Client: My target is a bacterial HNH endonuclease domain-containing protein: MTVMQRIAIPSKIKRAVLVEAGHRCAIPTCRSTTTEIAHIVPWAKTKDNSFENLIALCPNCHTRYDQKKEIDQTSVQMYKQNLGILNNRYGEVERRLFEALAKSEDRVFVLGAAGDLMVANAVRDGFFLDKQIDGMSYLADSPSGIRKMFPLTFTYWVTDKGVEFIKRYASGFDIS

My starting design is a 64-residue minibinder: SLRATIERLRREIERLAAERSSPRDQRLIGQARQAVGYAARNVDSDPERTRQLLSIAAWFLERA

The two are predicted to dock like this:
Amino acid sequence: MTVMQRIAIPSKIKRAVLVEAGHRCAIPTCRSTTTEIAHIVPWAKTKDNSFENLIALCPNCHTRYDQKKEIDQTSVQMYKQNLGILNNRYGEVERRLFEALAKSEDRVFVLGAAGDLMVANAVRDGFFLDKQIDGMSYLADSPSGIRKMFPLTFTYWVTDKGVEFIKRYASGFDIS
Amino acid sequence: SLRATIERLRREIERLAAERSSPRDQRLIGQARQAVGYAARNVDSDPERTRQLLSIAAWFLERA
């Protein structure tokens, strides 16, 4: 038993997890409409209440996963990722990036200043590291009249998790 | 430690840079050097990001 008090899952994150699954159990062969929120990696182990570590399961599948070990963690992680694809979670730029990166040996890409908006979900899901300044900038007058450096491009990195997801995405991963 | 890994990868990067001349290898080494540079910026503030960047750097060097 942990000595630390369990931190409540923010209501915005709870809503996102339930909506992701369409308010049904995320296990494809189940889809029961009675759902609760389960940690993919147990709270006691990582204390991780992030969206990517949470999944909607019915009480039966939750017990099968957590207590009976009838469903393994790798399978649950894959069901979580498949829900993202099924619900069009990734925007057009993210999807085009996944396709391009699947064909490439590179794990780095560059976007303009609005890139963080374009890849927000892939970053949030841990497939990309968030933007870093790549050093390409120009000098211009700011509204205050002081000349400033304005970044033109930002560098993003594909994580190990991202490489694995993109492989499944590009192979036409069977969502059924 | 993360700092020890950063220094080890920096030494490997420079060793390979002296040994490899192909444009492909130079590009891979350059990408690894960039990743290690960003890892060093984050080593104190974000250890997990640092580990991810060092893993990426090692990935590039393995292919050079």

How does it sit?

Consultant: Every structure and outcome here is a prediction, with no measurements behind it. The residues we discuss above 100 are the target's, and the rest are the binder's. Helices 2 and 3 surround the target's W157 with Q34, A35, Y38, L53, I56 and F60. Nearby, Q31 rests on V108, Q52 and L53 on L129, and W59 and F60 on R107. R27 and R49 form salt bridges with D106 and D130 respectively, and S55 hydrogen-bonds to D160. This design is the current lead until a step improves on it.

Client: Up, down or flat: binding after R24E, A35M and S55I?

Consultant: Far down, by prediction, with no reliable pose. R24 has no steady contact to lose, but methionine may crowd W157 where the small A35 fits, and isoleucine cannot make S55's hydrogen bond to D160. Their effects can't be separated.

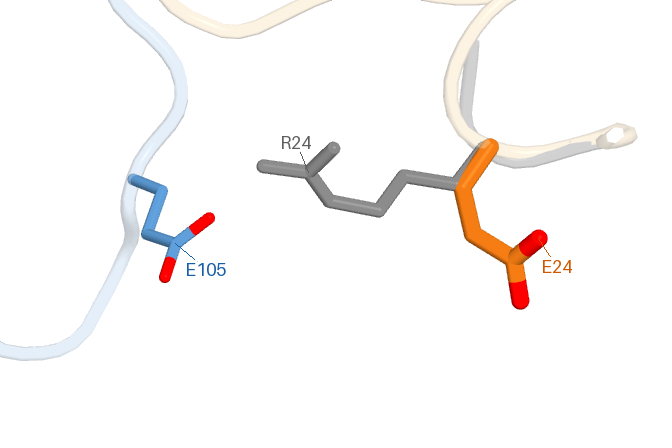
R24E overlaid on the earlier pose near E105, with the old side chain gray, the new one orange and the target blue. Here and below, any dashes link polar atoms that lie close in one sampled model; the discussion ignores those that don't recur across predictions.

Client: Would I56V with F60W make binding worse or better?

Consultant: Worse, the predictions say. Both original residues lie against W157, and F60 also meets R107. The variant's placement is uncertain, but shrinking one side chain while enlarging its neighbor may spoil that fit.

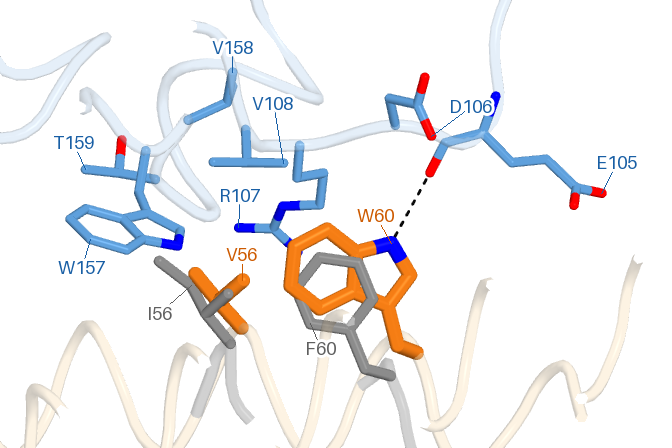
I56V and F60W near target R107, V108 and W157.

Client: Would a variant with A35D and I56M bind less well than the current lead?

Consultant: Yes, it is predicted to bind less well, and no clear pose emerges. A35 and I56 both touch W157. Burying a charge beside that ring could be costly, as could exchanging branched isoleucine for flexible methionine.

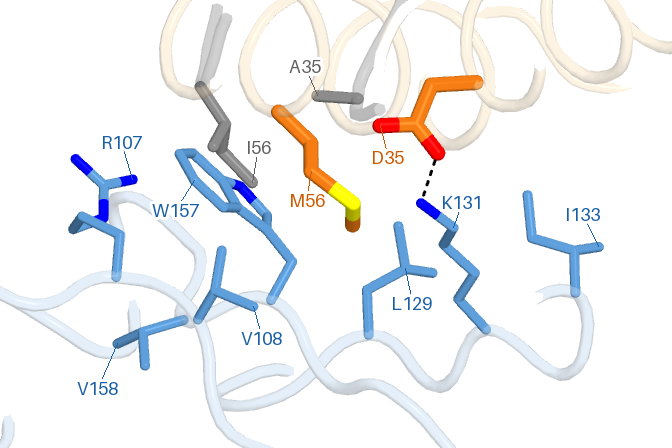
A35D and I56M near target R107, L129 and W157.

Client: With R10Q and L28R, would you call it a stronger or weaker binder?

Consultant: Stronger, as modelled, so this becomes the current lead. L28 has no steady partner, whereas R28 lies against E105, hydrogen-bonds to the backbone of S104 and E105, and forms a salt bridge with D106. Reaching this acidic loop plausibly helps. Position 10, on helix 1, makes no lasting contact either way, though neither swap is tested alone.

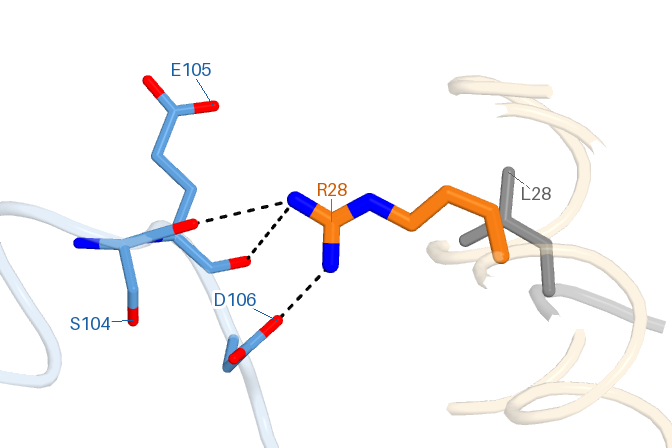
L28R beside target S104, E105 and D106.

Client: Could N42V cost the binder some grip?

Consultant: Yes, the predicted grip loosens. N42 only grazes Q132, and valine has no steady partner, which explains little. Elsewhere, R49 regains a D130 salt bridge lost in the previous step but gives up its backbone hydrogen bond there. Q31's bond to D106 and I56's contact with R107 also go.

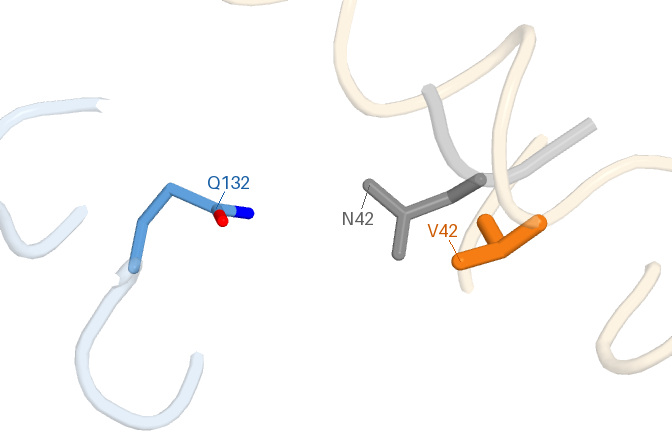
N42V beside target Q132.

Client: Is binding up, down or flat after F60L?

Consultant: Up, by prediction, and the swap is kept. Leucine rests on R107 just as phenylalanine does. Q31 now settles against D106 and hydrogen-bonds to R107's backbone, while R28 loses its D106 salt bridge and E105 backbone bond. The smaller side chain may let the helices seat differently against this loop.

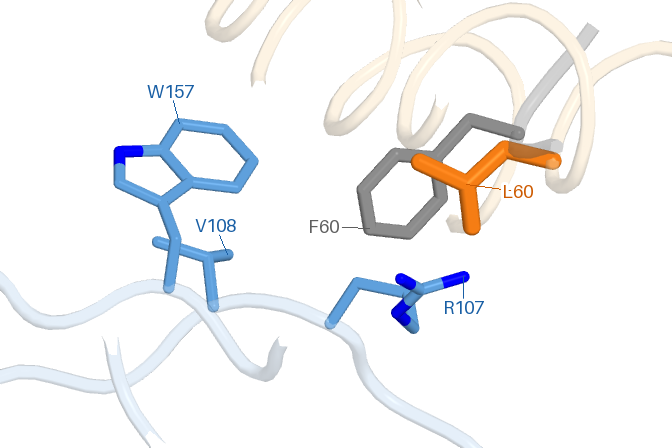
F60L near target R107, V108 and W157.

Client: Hypothetically, would Y38L, L53I and I56E make it worse or better?

Consultant: Far worse in the modelling, with no dependable pose. In the current lead, Y38 meets Q132, L53 meets L129 and W157, and I56 meets R107 and W157. Glutamate in that hydrophobic cluster is one suspect, but the other swaps reshape it too.

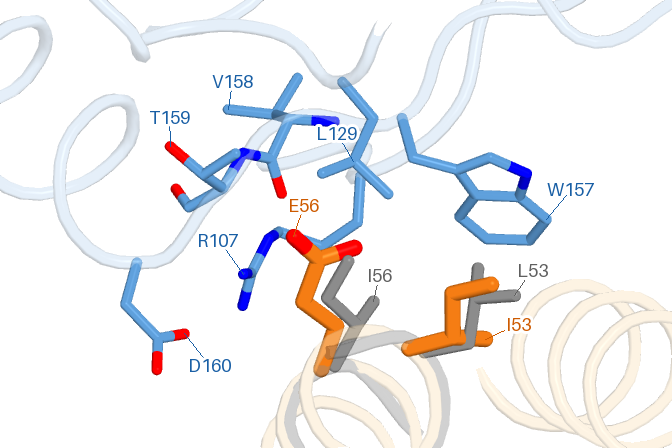
L53I and I56E overlaid on the earlier pose near target R107, L129 and W157.

Client: Would the L53R variant bind less well than the current lead?

Consultant: Yes, less well, as computed. Arginine keeps the W157 contact and adds a hydrogen bond to Q132, but it leaves L129, and R49 loses its bond to D130's backbone. The new polar contact apparently doesn't make up for leucine's hydrophobic fit.

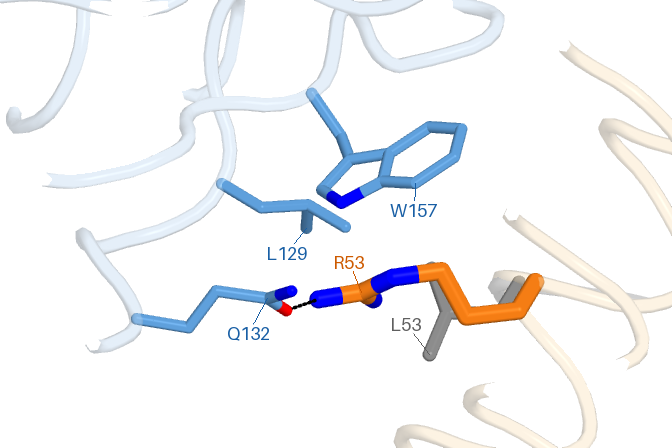
L53R among target L129, Q132 and W157.

Client: Stronger or weaker with T5E and R24K?

Consultant: Neither; predicted binding is comparable, so the current lead stays. Position 5 has no steady contact before or after. R24 by now forms a salt bridge with E105 that lysine lacks, suggesting that this bridge adds little.

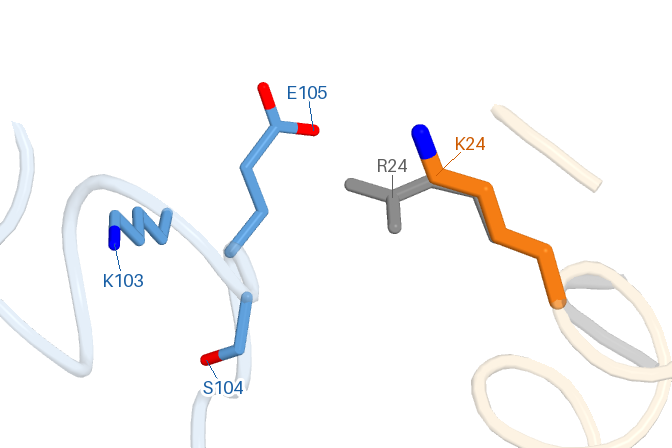
R24K near target K103, S104 and E105.

Client: Could Q31R with T50S loosen its hold?

Consultant: Yes, the hold is expected to loosen. R31 keeps V108 but loses glutamine's hydrogen bonds to D106 and R107's backbone. The R27 bridge to D106 and L60's contact with R107 also go, although R49 gains a bond to Q132. Arginine may be too long here. T50S makes no steady contact but can't be ruled out.

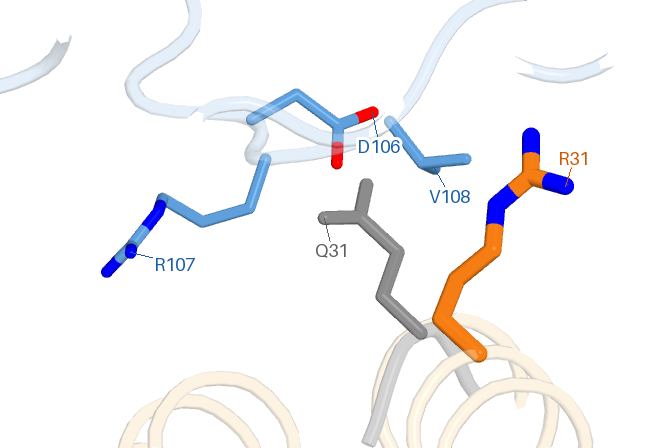
Q31R beside target D106, R107 and V108.

Client: Up, down or flat after Q34M, N42V and S45T?

Consultant: Flat, by prediction, so this variant isn't kept. Methionine lies on W157 as glutamine does, and positions 42 and 45 have no regular target partner in either design.

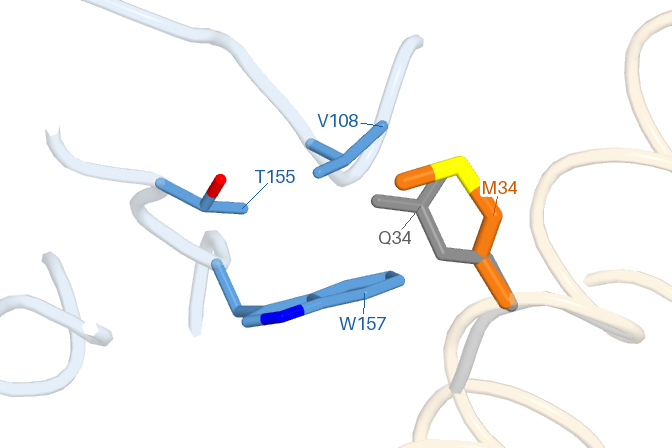
Q34M near target V108, T155 and W157.

Client: Would R28M, Q34M and N42V make binding worse or better?

Consultant: Better, as modelled, and all three join the current lead. Position 28 trades a salt bridge with E105 for packing against it, M34 stays on W157, and V42 has no steady contact. The previous step points toward M28, perhaps because it suits the nonpolar stem of E105, though the variants also differ at 45.

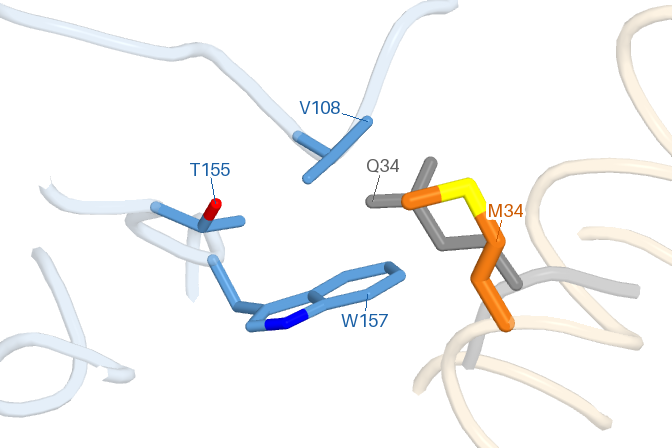
Q34M with target V108, T155 and W157.

Client: Would a variant with Y38F, R49Q and R63I bind less well?

Consultant: Yes, far less well, by prediction. F38 keeps Q132 and W157 and adds D134 and T155. However, Q49 loses the bond to D130's backbone and I63 loses arginine's salt bridge with E105. M28 also leaves E105, while R27 gains a bond to S104's backbone. The lost polar anchors may outweigh the added packing.

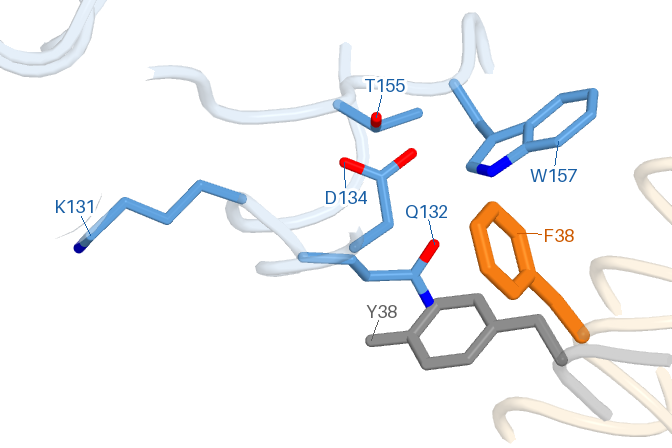
Y38F among target Q132, D134, T155 and W157.

Client: Would you call it stronger or weaker with R27F, Q52L and I56M?

Consultant: Much weaker, as computed, and it can't be placed reliably. Phenylalanine cannot reproduce R27's salt bridge with D106, while the other swaps alter side chains resting on L129, R107 and W157. Any of them could contribute.

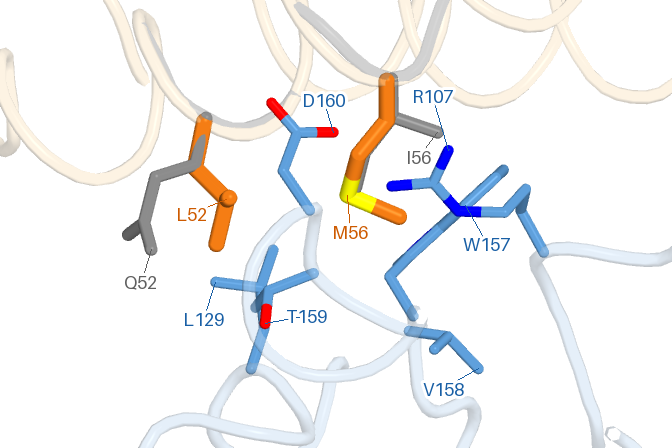
Q52L and I56M overlaid on the earlier pose near target R107, L129 and W157.

Client: Could Q31E and R49Y cost it some grip?

Consultant: Yes, the modelled grip loosens greatly, leaving the pose unresolved. Q31 bonds to D106 and R107's backbone, whereas glutamate lacks its amide donor and may be repelled by D106. R49Y also removes the arginine that bonds to D130's backbone.

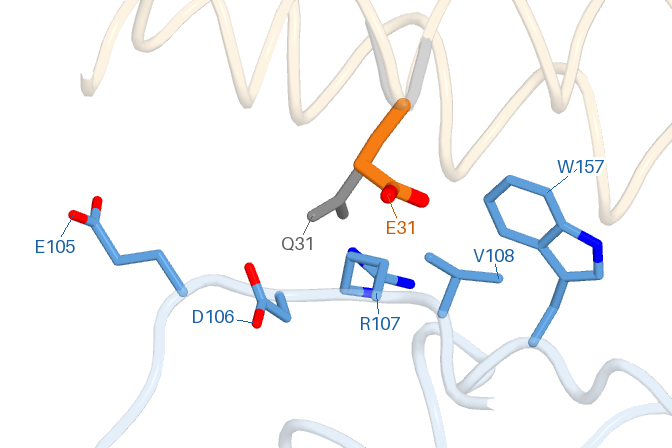
Q31E overlaid on the earlier pose near target D106, R107 and V108.

Client: Up, down or flat with R27K and Q31E?

Consultant: Sharply down in the predictions, without a trustworthy pose. R27 and Q31 both hold D106. Lysine keeps the charge but not arginine's reach or forked tip, and glutamate would put one acid beside another.

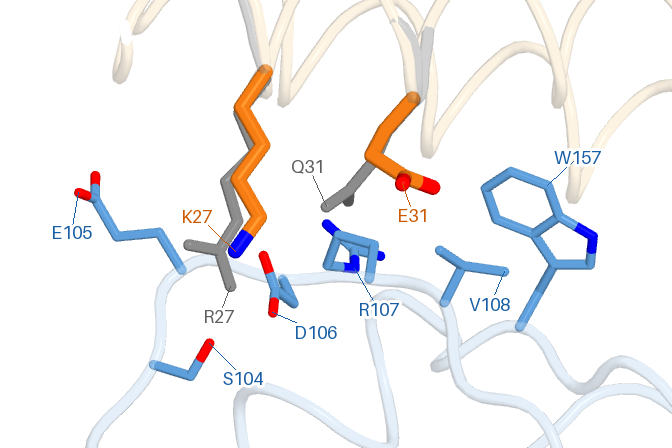
R27K and Q31E overlaid on the earlier pose near target E105, D106 and R107.

Client: Hypothetically, is it worse or better with I56T and L60D?

Consultant: Far worse, as computed, and where it sits is unclear. I56 covers W157 and joins L60 on R107. Aspartate might seem a natural partner for that arginine, but this patch appears to prefer nonpolar surface, which both swaps reduce.

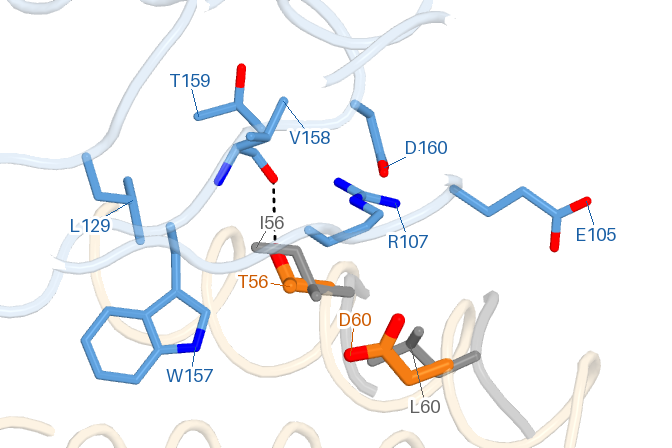
I56T and L60D near target R107 and W157.

Client: Would R24H, R49Y and L60F bind less well than the current lead?

Consultant: Yes, predicted binding is much poorer, with no settled pose. The swaps remove the arginines holding E105 and D130's backbone, and put the less favored phenylalanine back at the position facing R107. The blame can't be apportioned.

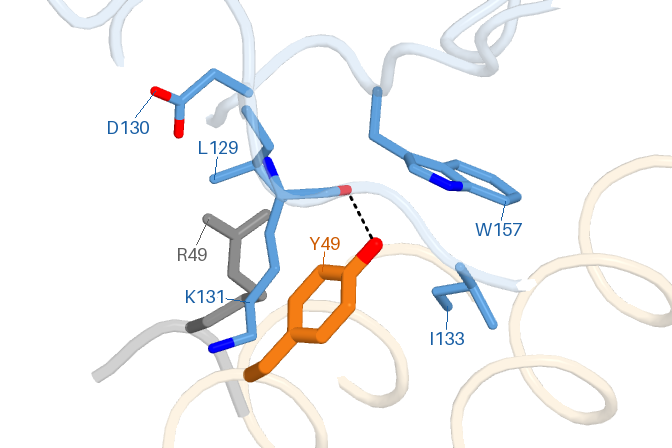
R49Y near target L129, D130 and K131.

Client: Stronger or weaker with Q31E, L53Y and S55G?

Consultant: Much weaker, by prediction, and no convincing arrangement appears. Glutamate may again repel D106, and tyrosine may overfill leucine's place between L129 and W157. Glycine removes the hydroxyl that bonds to D160 and tends to destabilize helices.

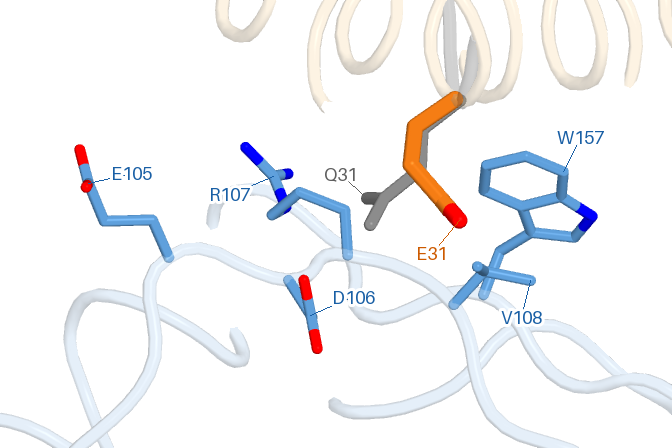
Q31E overlaid on the earlier pose beside target D106, R107 and V108.

Client: Which design comes out best overall?

Consultant: The one carrying R10Q, L28M, Q34M, N42V and F60L relative to the start. It is predicted to bind far better than the starting design, with a confidently modelled interface: SLRATIERLQREIERLAAERSSPRDQRMIGQARMAVGYAARVVDSDPERTRQLLSIAAWLLERA

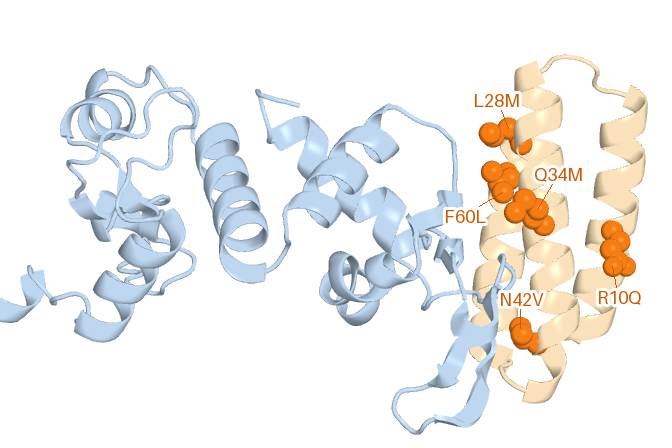
The whole final complex, with the target pale blue, the binder pale orange and side chains that differ from the start as orange spheres.

Client: So what does this target want from a binder?

Consultant: The predictions favor a closely fitted hydrophobic face over the target's W157, L129 and R107. That means small A35, aliphatic L53 and I56, and leucine over phenylalanine at 60, flanked by Y38 and W59. Position 34 appears to accept glutamine or methionine.

Around that face, they favor polar anchors: neutral Q31 bonding to D106 and R107's backbone, R27 pairing with D106, R49 reaching D130's backbone and S55 meeting D160. At E105, methionine packing from 28 appears to serve well alongside R63's salt bridge, while R24's bridge seems dispensable.

They disfavor charge or extra bulk in the hydrophobic center, either charge at 31, and replacing R27 or R49. Most of this is inferred from combined swaps, so the preferences for leucine at 53 and 60, each tested alone, have the most direct support.